Interviewer: How does a small helical protein grip a site that mixes greasy strand residues, exposed backbone and positively charged side chains? That is the problem posed by Thioesterase-3 from Thermoactinomycetaceae.

The target sequence: MRHEFHLTVRSTDVDMIGHVNHAKYLEYMEWARFEWLKKLGLSMDELTRRQLLPVVVHLRIDYRKELKLDEQVKIISEPIRSGTKSSVVGQKAFNSRGDLACEAEITWVLIDAKRRKAVELPSEVKSLLQSV

The starting minibinder, 83 residues long: SVFKSERDFAKTIYDLYKKNGGFSKDIEKAVDEFSKQTGMSFDFILNFLKTFFLQSSPEGPGVLEIFKDLAEILVEVYKDLNN

Structure prediction before any mutation:
Amino acid sequence: MRHEFHLTVRSTDVDMIGHVNHAKYLEYMEWARFEWLKKLGLSMDELTRRQLLPVVVHLRIDYRKELKLDEQVKIISEPIRSGTKSSVVGQKAFNSRGDLACEAEITWVLIDAKRRKAVELPSEVKSLLQSV
Amino acid sequence: SVFKSERDFAKTIYDLYKKNGGFSKDIEKAVDEFSKQTGMSFDFILNFLKTFFLQSSPEGPGVLEIFKDLAEILVEVYKDLNN
């Protein structure tokens, strides 16, 4: 199952030249993943209630084109694979003209905040790879 | 082995990163040794380090302990995804 996330680049996201720095691309990707989790019933409030923290442990990212102030950005997120405790997702960001600006492969886990250990992925996350 | 634990590796990297103001040959040597010790590829370990330092200021409180936690989890994740 794939997820679409839309945002507009804001003045607080750009440098003095009007370009989005690479660290901000990672924030956009993170926002997309949080909205995706929310649609699965794993909002930040729900994760906090379960004492779970989503954490990225491995990232591969290719930057292809700059994003600029006021640009409309679409982020597509899709599941790639998972193990018992870890999930690999692919994310692509497109500019307002439909050009691929950035693509990433992200490996993440849920950490039990009290024990500071990764947990088995909950059923809400495992459903991402299931055919419907 | 050169590193007594994943947390020992993390401490070593953290100290080297702060000393050198970024990535360095000393970090690459430490990654190479950890690669030999754990069986994880050099590139996989290096990407983990880049992932962490792209997202975190090394100066924040508790950052070292988080980094140590993630280093332990990295080995588990590698096994989880690769058999």

Designer: Every structure and outcome here comes from comparing computed predictions, and none is measured.

Interviewer: With D80N, is the binder predicted to hold the target more firmly?

Designer: No, far less firmly than the start. Binder D80, on helix 4, hydrogen-bonds to the backbone of target loop residues T84, K85 and S86. Asparagine is similar in size but yields no reliable pose, which suggests that the charge matters.

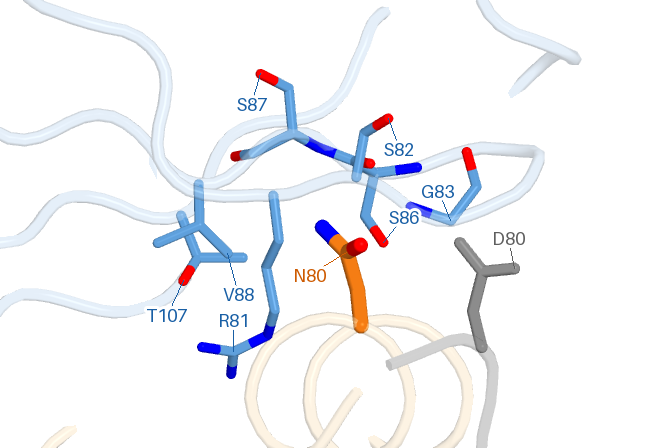
D80N laid onto the earlier pose, with the old side chain gray, the new one orange and target residues, including G83 and S86, blue. In every panel, a dashed line is a polar contact in that particular model; a bond that most other predictions lack is treated as absent in the text.

Interviewer: Does F44W bring stronger predicted binding than the start?

Designer: No, about the same, so F44 stays. Either ring, on helix 3, rests against target H58, with a backbone hydrogen bond alongside. Binder F48 gains contact with target V57, but binder E72, I73 and V77 lose contacts, perhaps offsetting that.

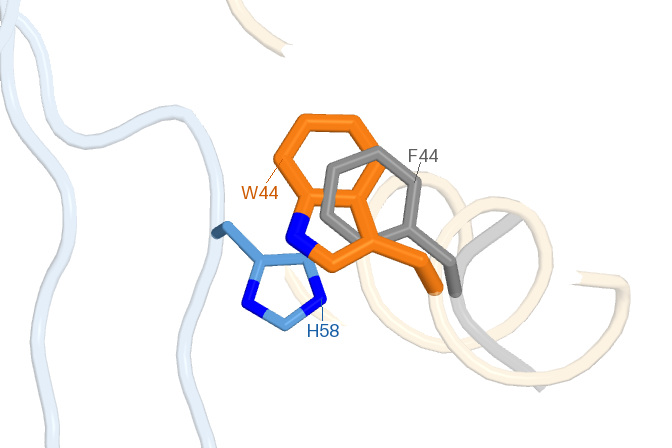
F44W beside target H58.

Interviewer: Is the L74A variant modelled as tighter or looser?

Designer: Tighter, making it the best design so far. Both side chains, on helix 4, only graze target V57. Binder F48 gains contact with that valine, while binder F44 loses its backbone hydrogen bond and E65 its salt bridge to target R116. These contacts don't readily explain the gain.

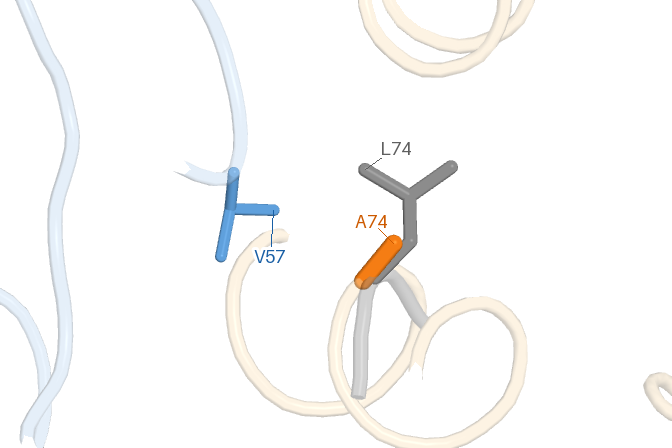
L74A beside target V57.

Interviewer: True or false: with L74A in place, F44L strengthens predicted binding.

Designer: False, it gets far weaker. The phenylalanine lies against target H58, whereas with leucine the binder cannot be placed reliably. A flat ring probably suits the histidine better than a branched chain does.

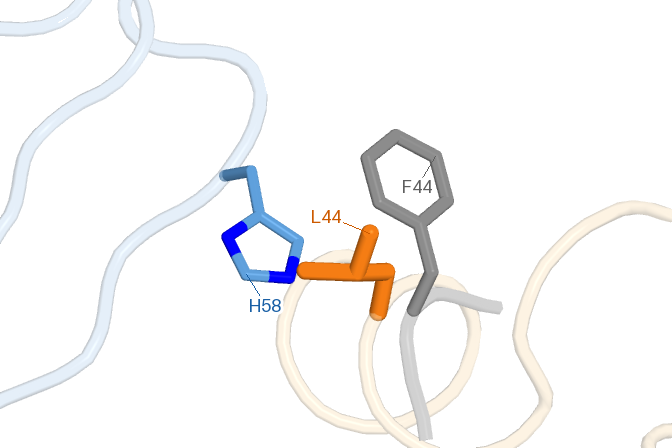
F44L laid onto the earlier pose, beside target H58.

Interviewer: Does D80A help or hurt?

Designer: It hurts predicted binding badly. Alanine has no carboxylate to accept hydrogen bonds from the target loop, and no dependable pose emerges.

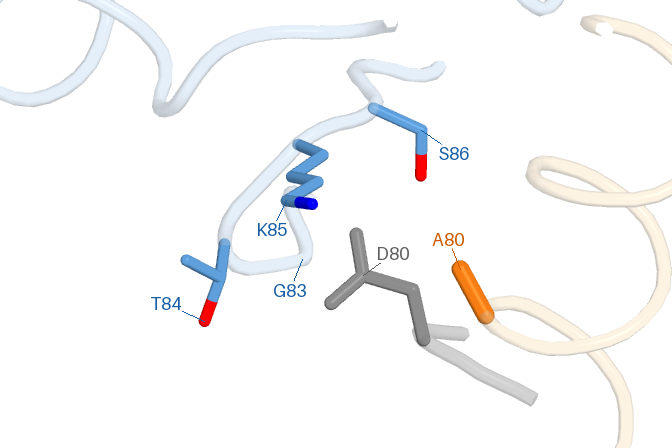
D80A with target G83, T84, K85 and S86.

Interviewer: Briefly, D80L and binding?

Designer: Greatly impaired, in the prediction, with the binder's placement uncertain. Leucine branches as aspartate does, but shape apparently cannot replace polar bonds to the target backbone.

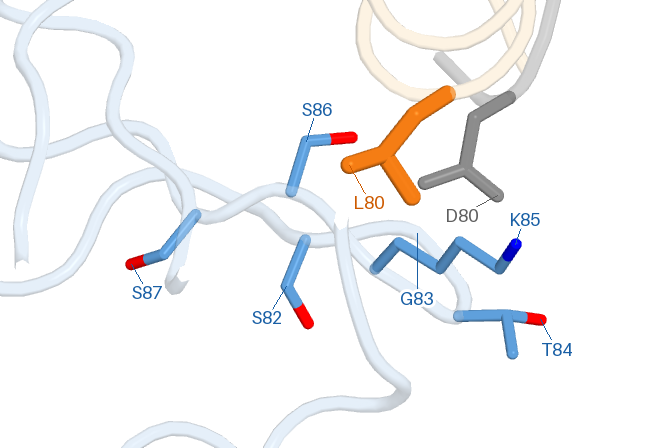
D80L laid onto the earlier pose, with target residues S82 through S87.

Interviewer: Would F48Y give a firmer hold?

Designer: No, the predicted hold is far weaker. Binder F48, on helix 3, sits against target V57, while tyrosine only brushes that residue and its neighbor H58. The added hydroxyl may be hard to accommodate against a nonpolar surface.

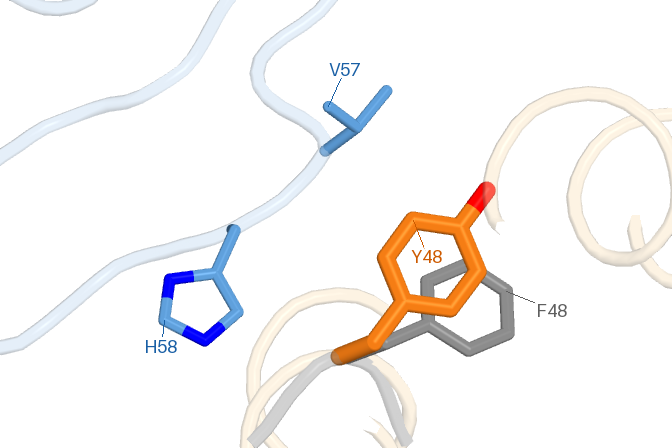
F48Y with target V57 and H58.

Interviewer: Does F34Y give stronger binding than the best design so far?

Designer: No, computed binding is about equal, and the mutation is left out. Neither side chain at this helix 2 position keeps contact with the target, which may be why the hydroxyl matters little.

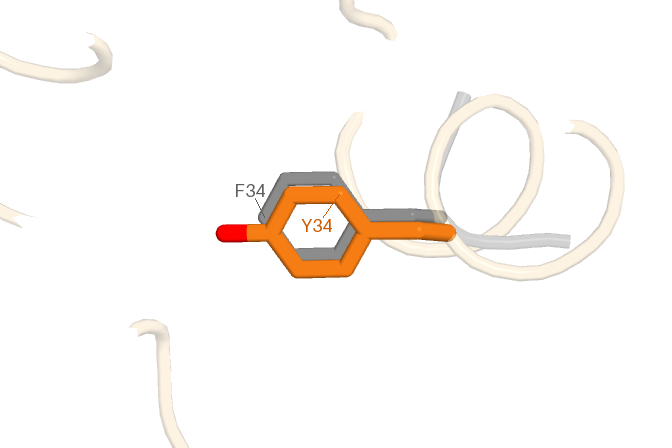
F34Y, with no target residue close enough to draw.

Interviewer: Is the I73L variant tighter or looser?

Designer: Looser, as modelled. Binder I73, on helix 4, touches target I111. Leucine also reaches target V57 and V109, but binder E76 stops packing against target K85. Moving the branch point may disturb how the helix sits, so touching more residues need not mean a better fit.

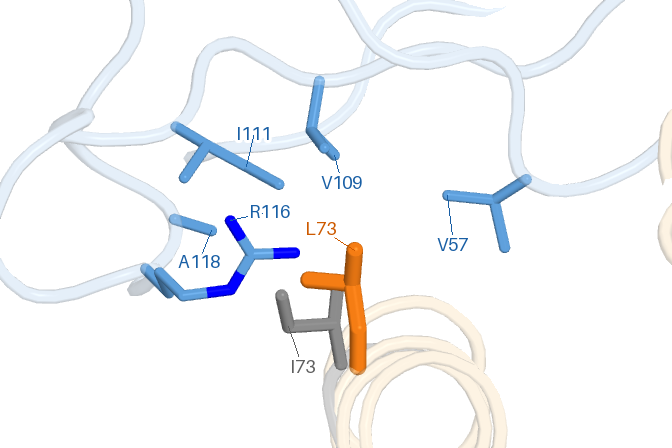
I73L with target residues including V57, V109 and I111.

Interviewer: True or false: D80Y strengthens binding.

Designer: False, predicted binding is far weaker, with no trustworthy pose. A bulky, neutral ring seems a poor substitute for the compact carboxylate bonded to the target loop.

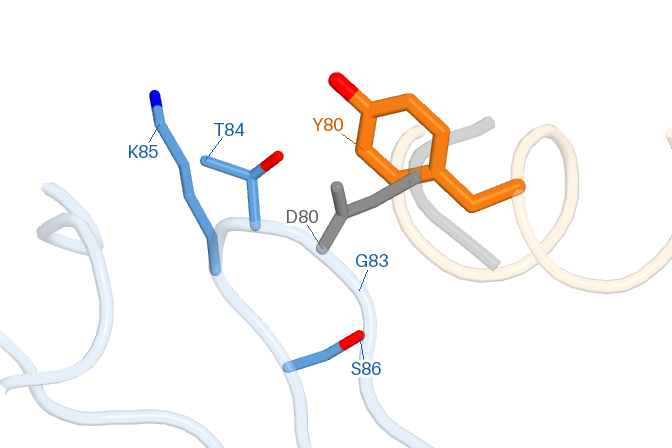
D80Y with target G83, T84, K85 and S86.

Interviewer: Does E6P help or hurt?

Designer: It helps predicted binding, and joins L74A in the best design so far. Neither residue has a lasting target contact, so the interface offers no explanation. Proline restricts the backbone and might steady the beginning of helix 1, but that is conjecture.

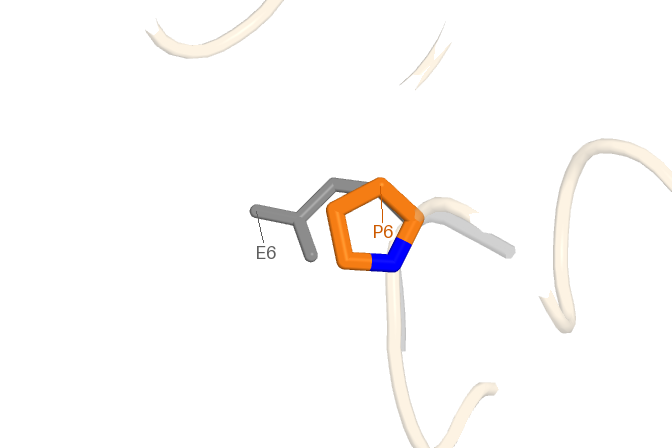
E6P, with no target residue near enough to show.

Interviewer: What does D80I do to binding?

Designer: It severely impairs predicted binding. The aspartate nestles against target G83, T84 and K85, while isoleucine leaves the pose unresolved. Its hydrocarbon side chain would presumably leave the loop's backbone NH groups without a partner.

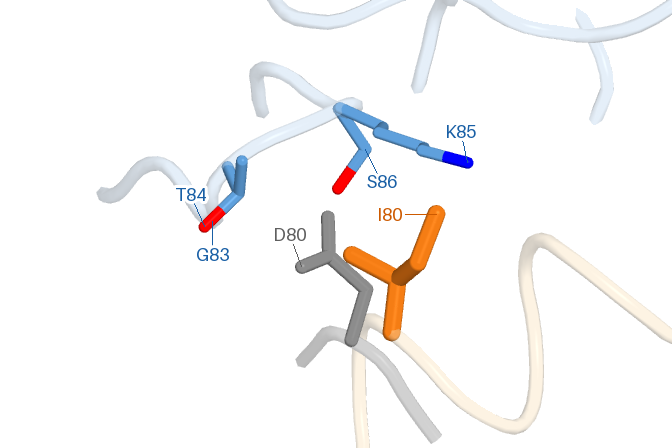
D80I with target G83, T84, K85 and S86.

Interviewer: Would the binder hold on more firmly with T51Q?

Designer: No, it is predicted to hold less firmly. Binder T51, on helix 3, lies along the target strand from V56 to L59 and hydrogen-bonds to the L59 backbone. Glutamine touches only V56 and L59 and loses that bond, and binder Q55 loses its bond to the target V56 backbone. The shorter threonine probably fits closer to the strand.

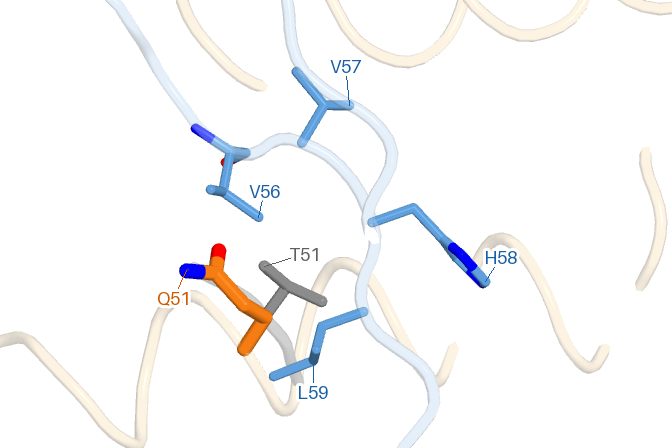
T51Q with target V56, V57, H58 and L59.

Interviewer: Does D69Y bring about stronger binding?

Designer: No, modelled binding weakens. Binder D69, on helix 4, forms a salt bridge with target R116. Tyrosine contacts target I111 and R116 and hydrogen-bonds to the backbone of R116 and K117, but the bridge goes, and binder I73 loses its contact with I111. The new interactions apparently don't repay those losses.

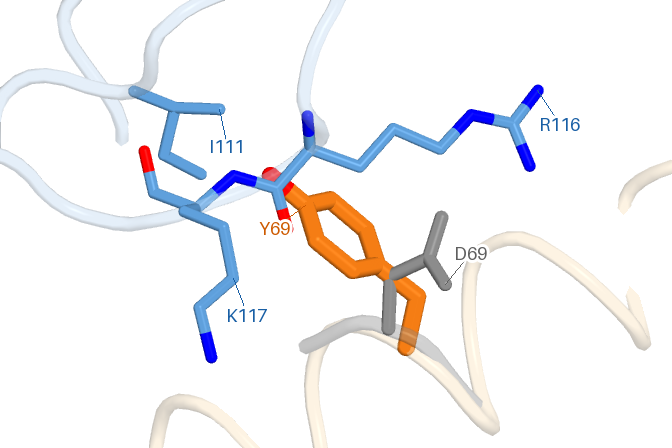
D69Y with target I111, R116 and K117.

Interviewer: Against the best design so far, is F44Q tighter or looser?

Designer: Far looser, by prediction. Glutamine scarcely meets target H58, where the phenylalanine rests. Binder V77 gains contact with target S86, but binder F48 and T51 both lose target V57, and T51 also loses H58. The ring may help seat helix 3 along the strand.

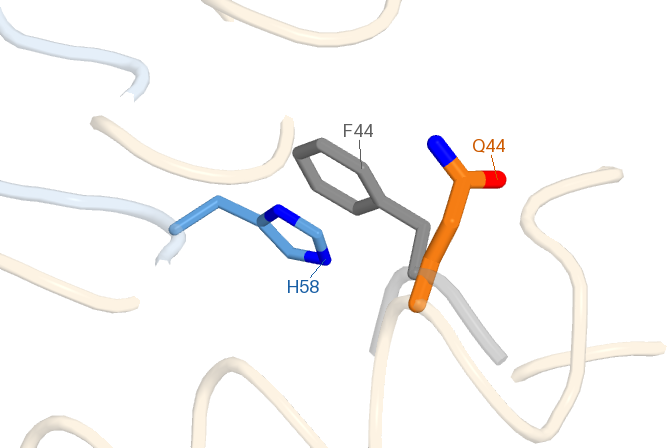
F44Q beside target H58.

Interviewer: True or false: D80Q strengthens binding.

Designer: False, computed binding is far weaker. Of the aspartate's hydrogen bonds, glutamine keeps only the one to the target K85 backbone. Binder I73 gains contact with target V109 and A118, but binder T51 stops packing against target L59, as does binder L81 against target S86. A longer, neutral amide seems unable to satisfy this loop.

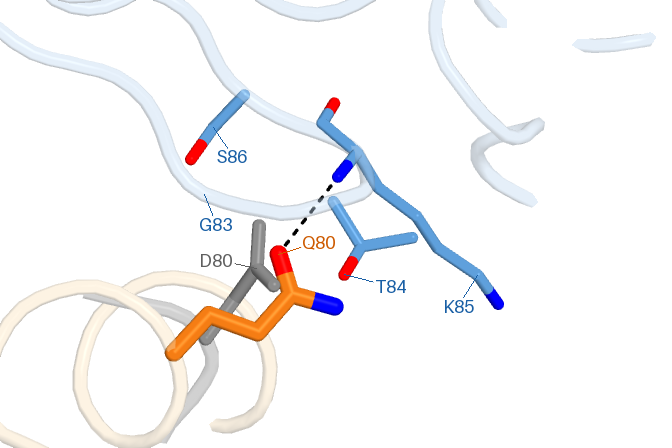
D80Q with target G83, T84, K85 and S86.

Interviewer: With E6P and L74A both present, does F44W help or hurt?

Designer: It helps predicted binding and is kept. Tryptophan still lies against target H58, restores the backbone hydrogen bond lost with L74A, and adds another hydrogen bond to that histidine, though binder D80 stops packing against target K85. Those bonds may explain why a mutation that is neutral in the starting design helps here.

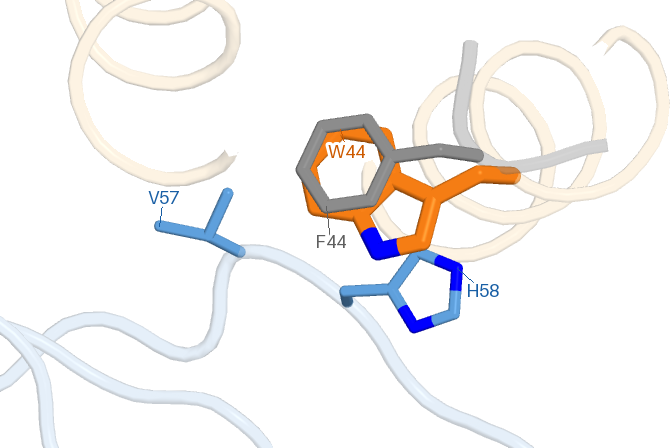
F44W with target V57 and H58.

Interviewer: Which design comes out best overall?

Designer: The one carrying E6P, F44W and L74A. It is predicted to bind far better than the start, with a confidently modelled interface.

Its sequence: SVFKSPRDFAKTIYDLYKKNGGFSKDIEKAVDEFSKQTGMSFDWILNFLKTFFLQSSPEGPGVLEIFKDLAEIAVEVYKDLNN

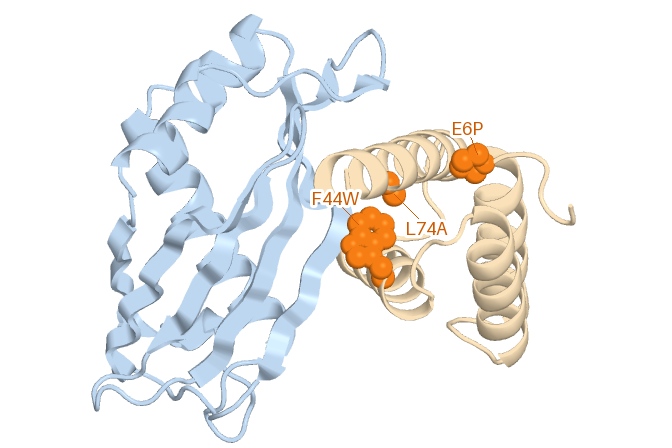
The whole final complex, with the target pale blue, the binder pale orange and the side chains changed by E6P, F44W and L74A as orange spheres.

Interviewer: So what does this target want from a binder?

Designer: The predictions favor an interface carried by helices 3 and 4. On helix 4, they favor aspartate at position 80, bonded to the backbone of target T84 through S86; every replacement tried, polar or greasy, fares far worse. They also favor an acid at binder position 69, facing target R116, and isoleucine over leucine at 73, against target I111.

On helix 3, they favor an aromatic ring at 44 against target H58, preferably tryptophan once the other two mutations are present. Phenylalanine at 48 suits target V57, and a short, polar threonine at 51 reaches the target L59 backbone. Away from the main contacts, alanine at binder position 74 and proline at 6 are favored for less certain reasons.

They argue against removing the charge at 69 or 80, losing the ring at 44, adding a hydroxyl at 48 or lengthening the side chain at 51.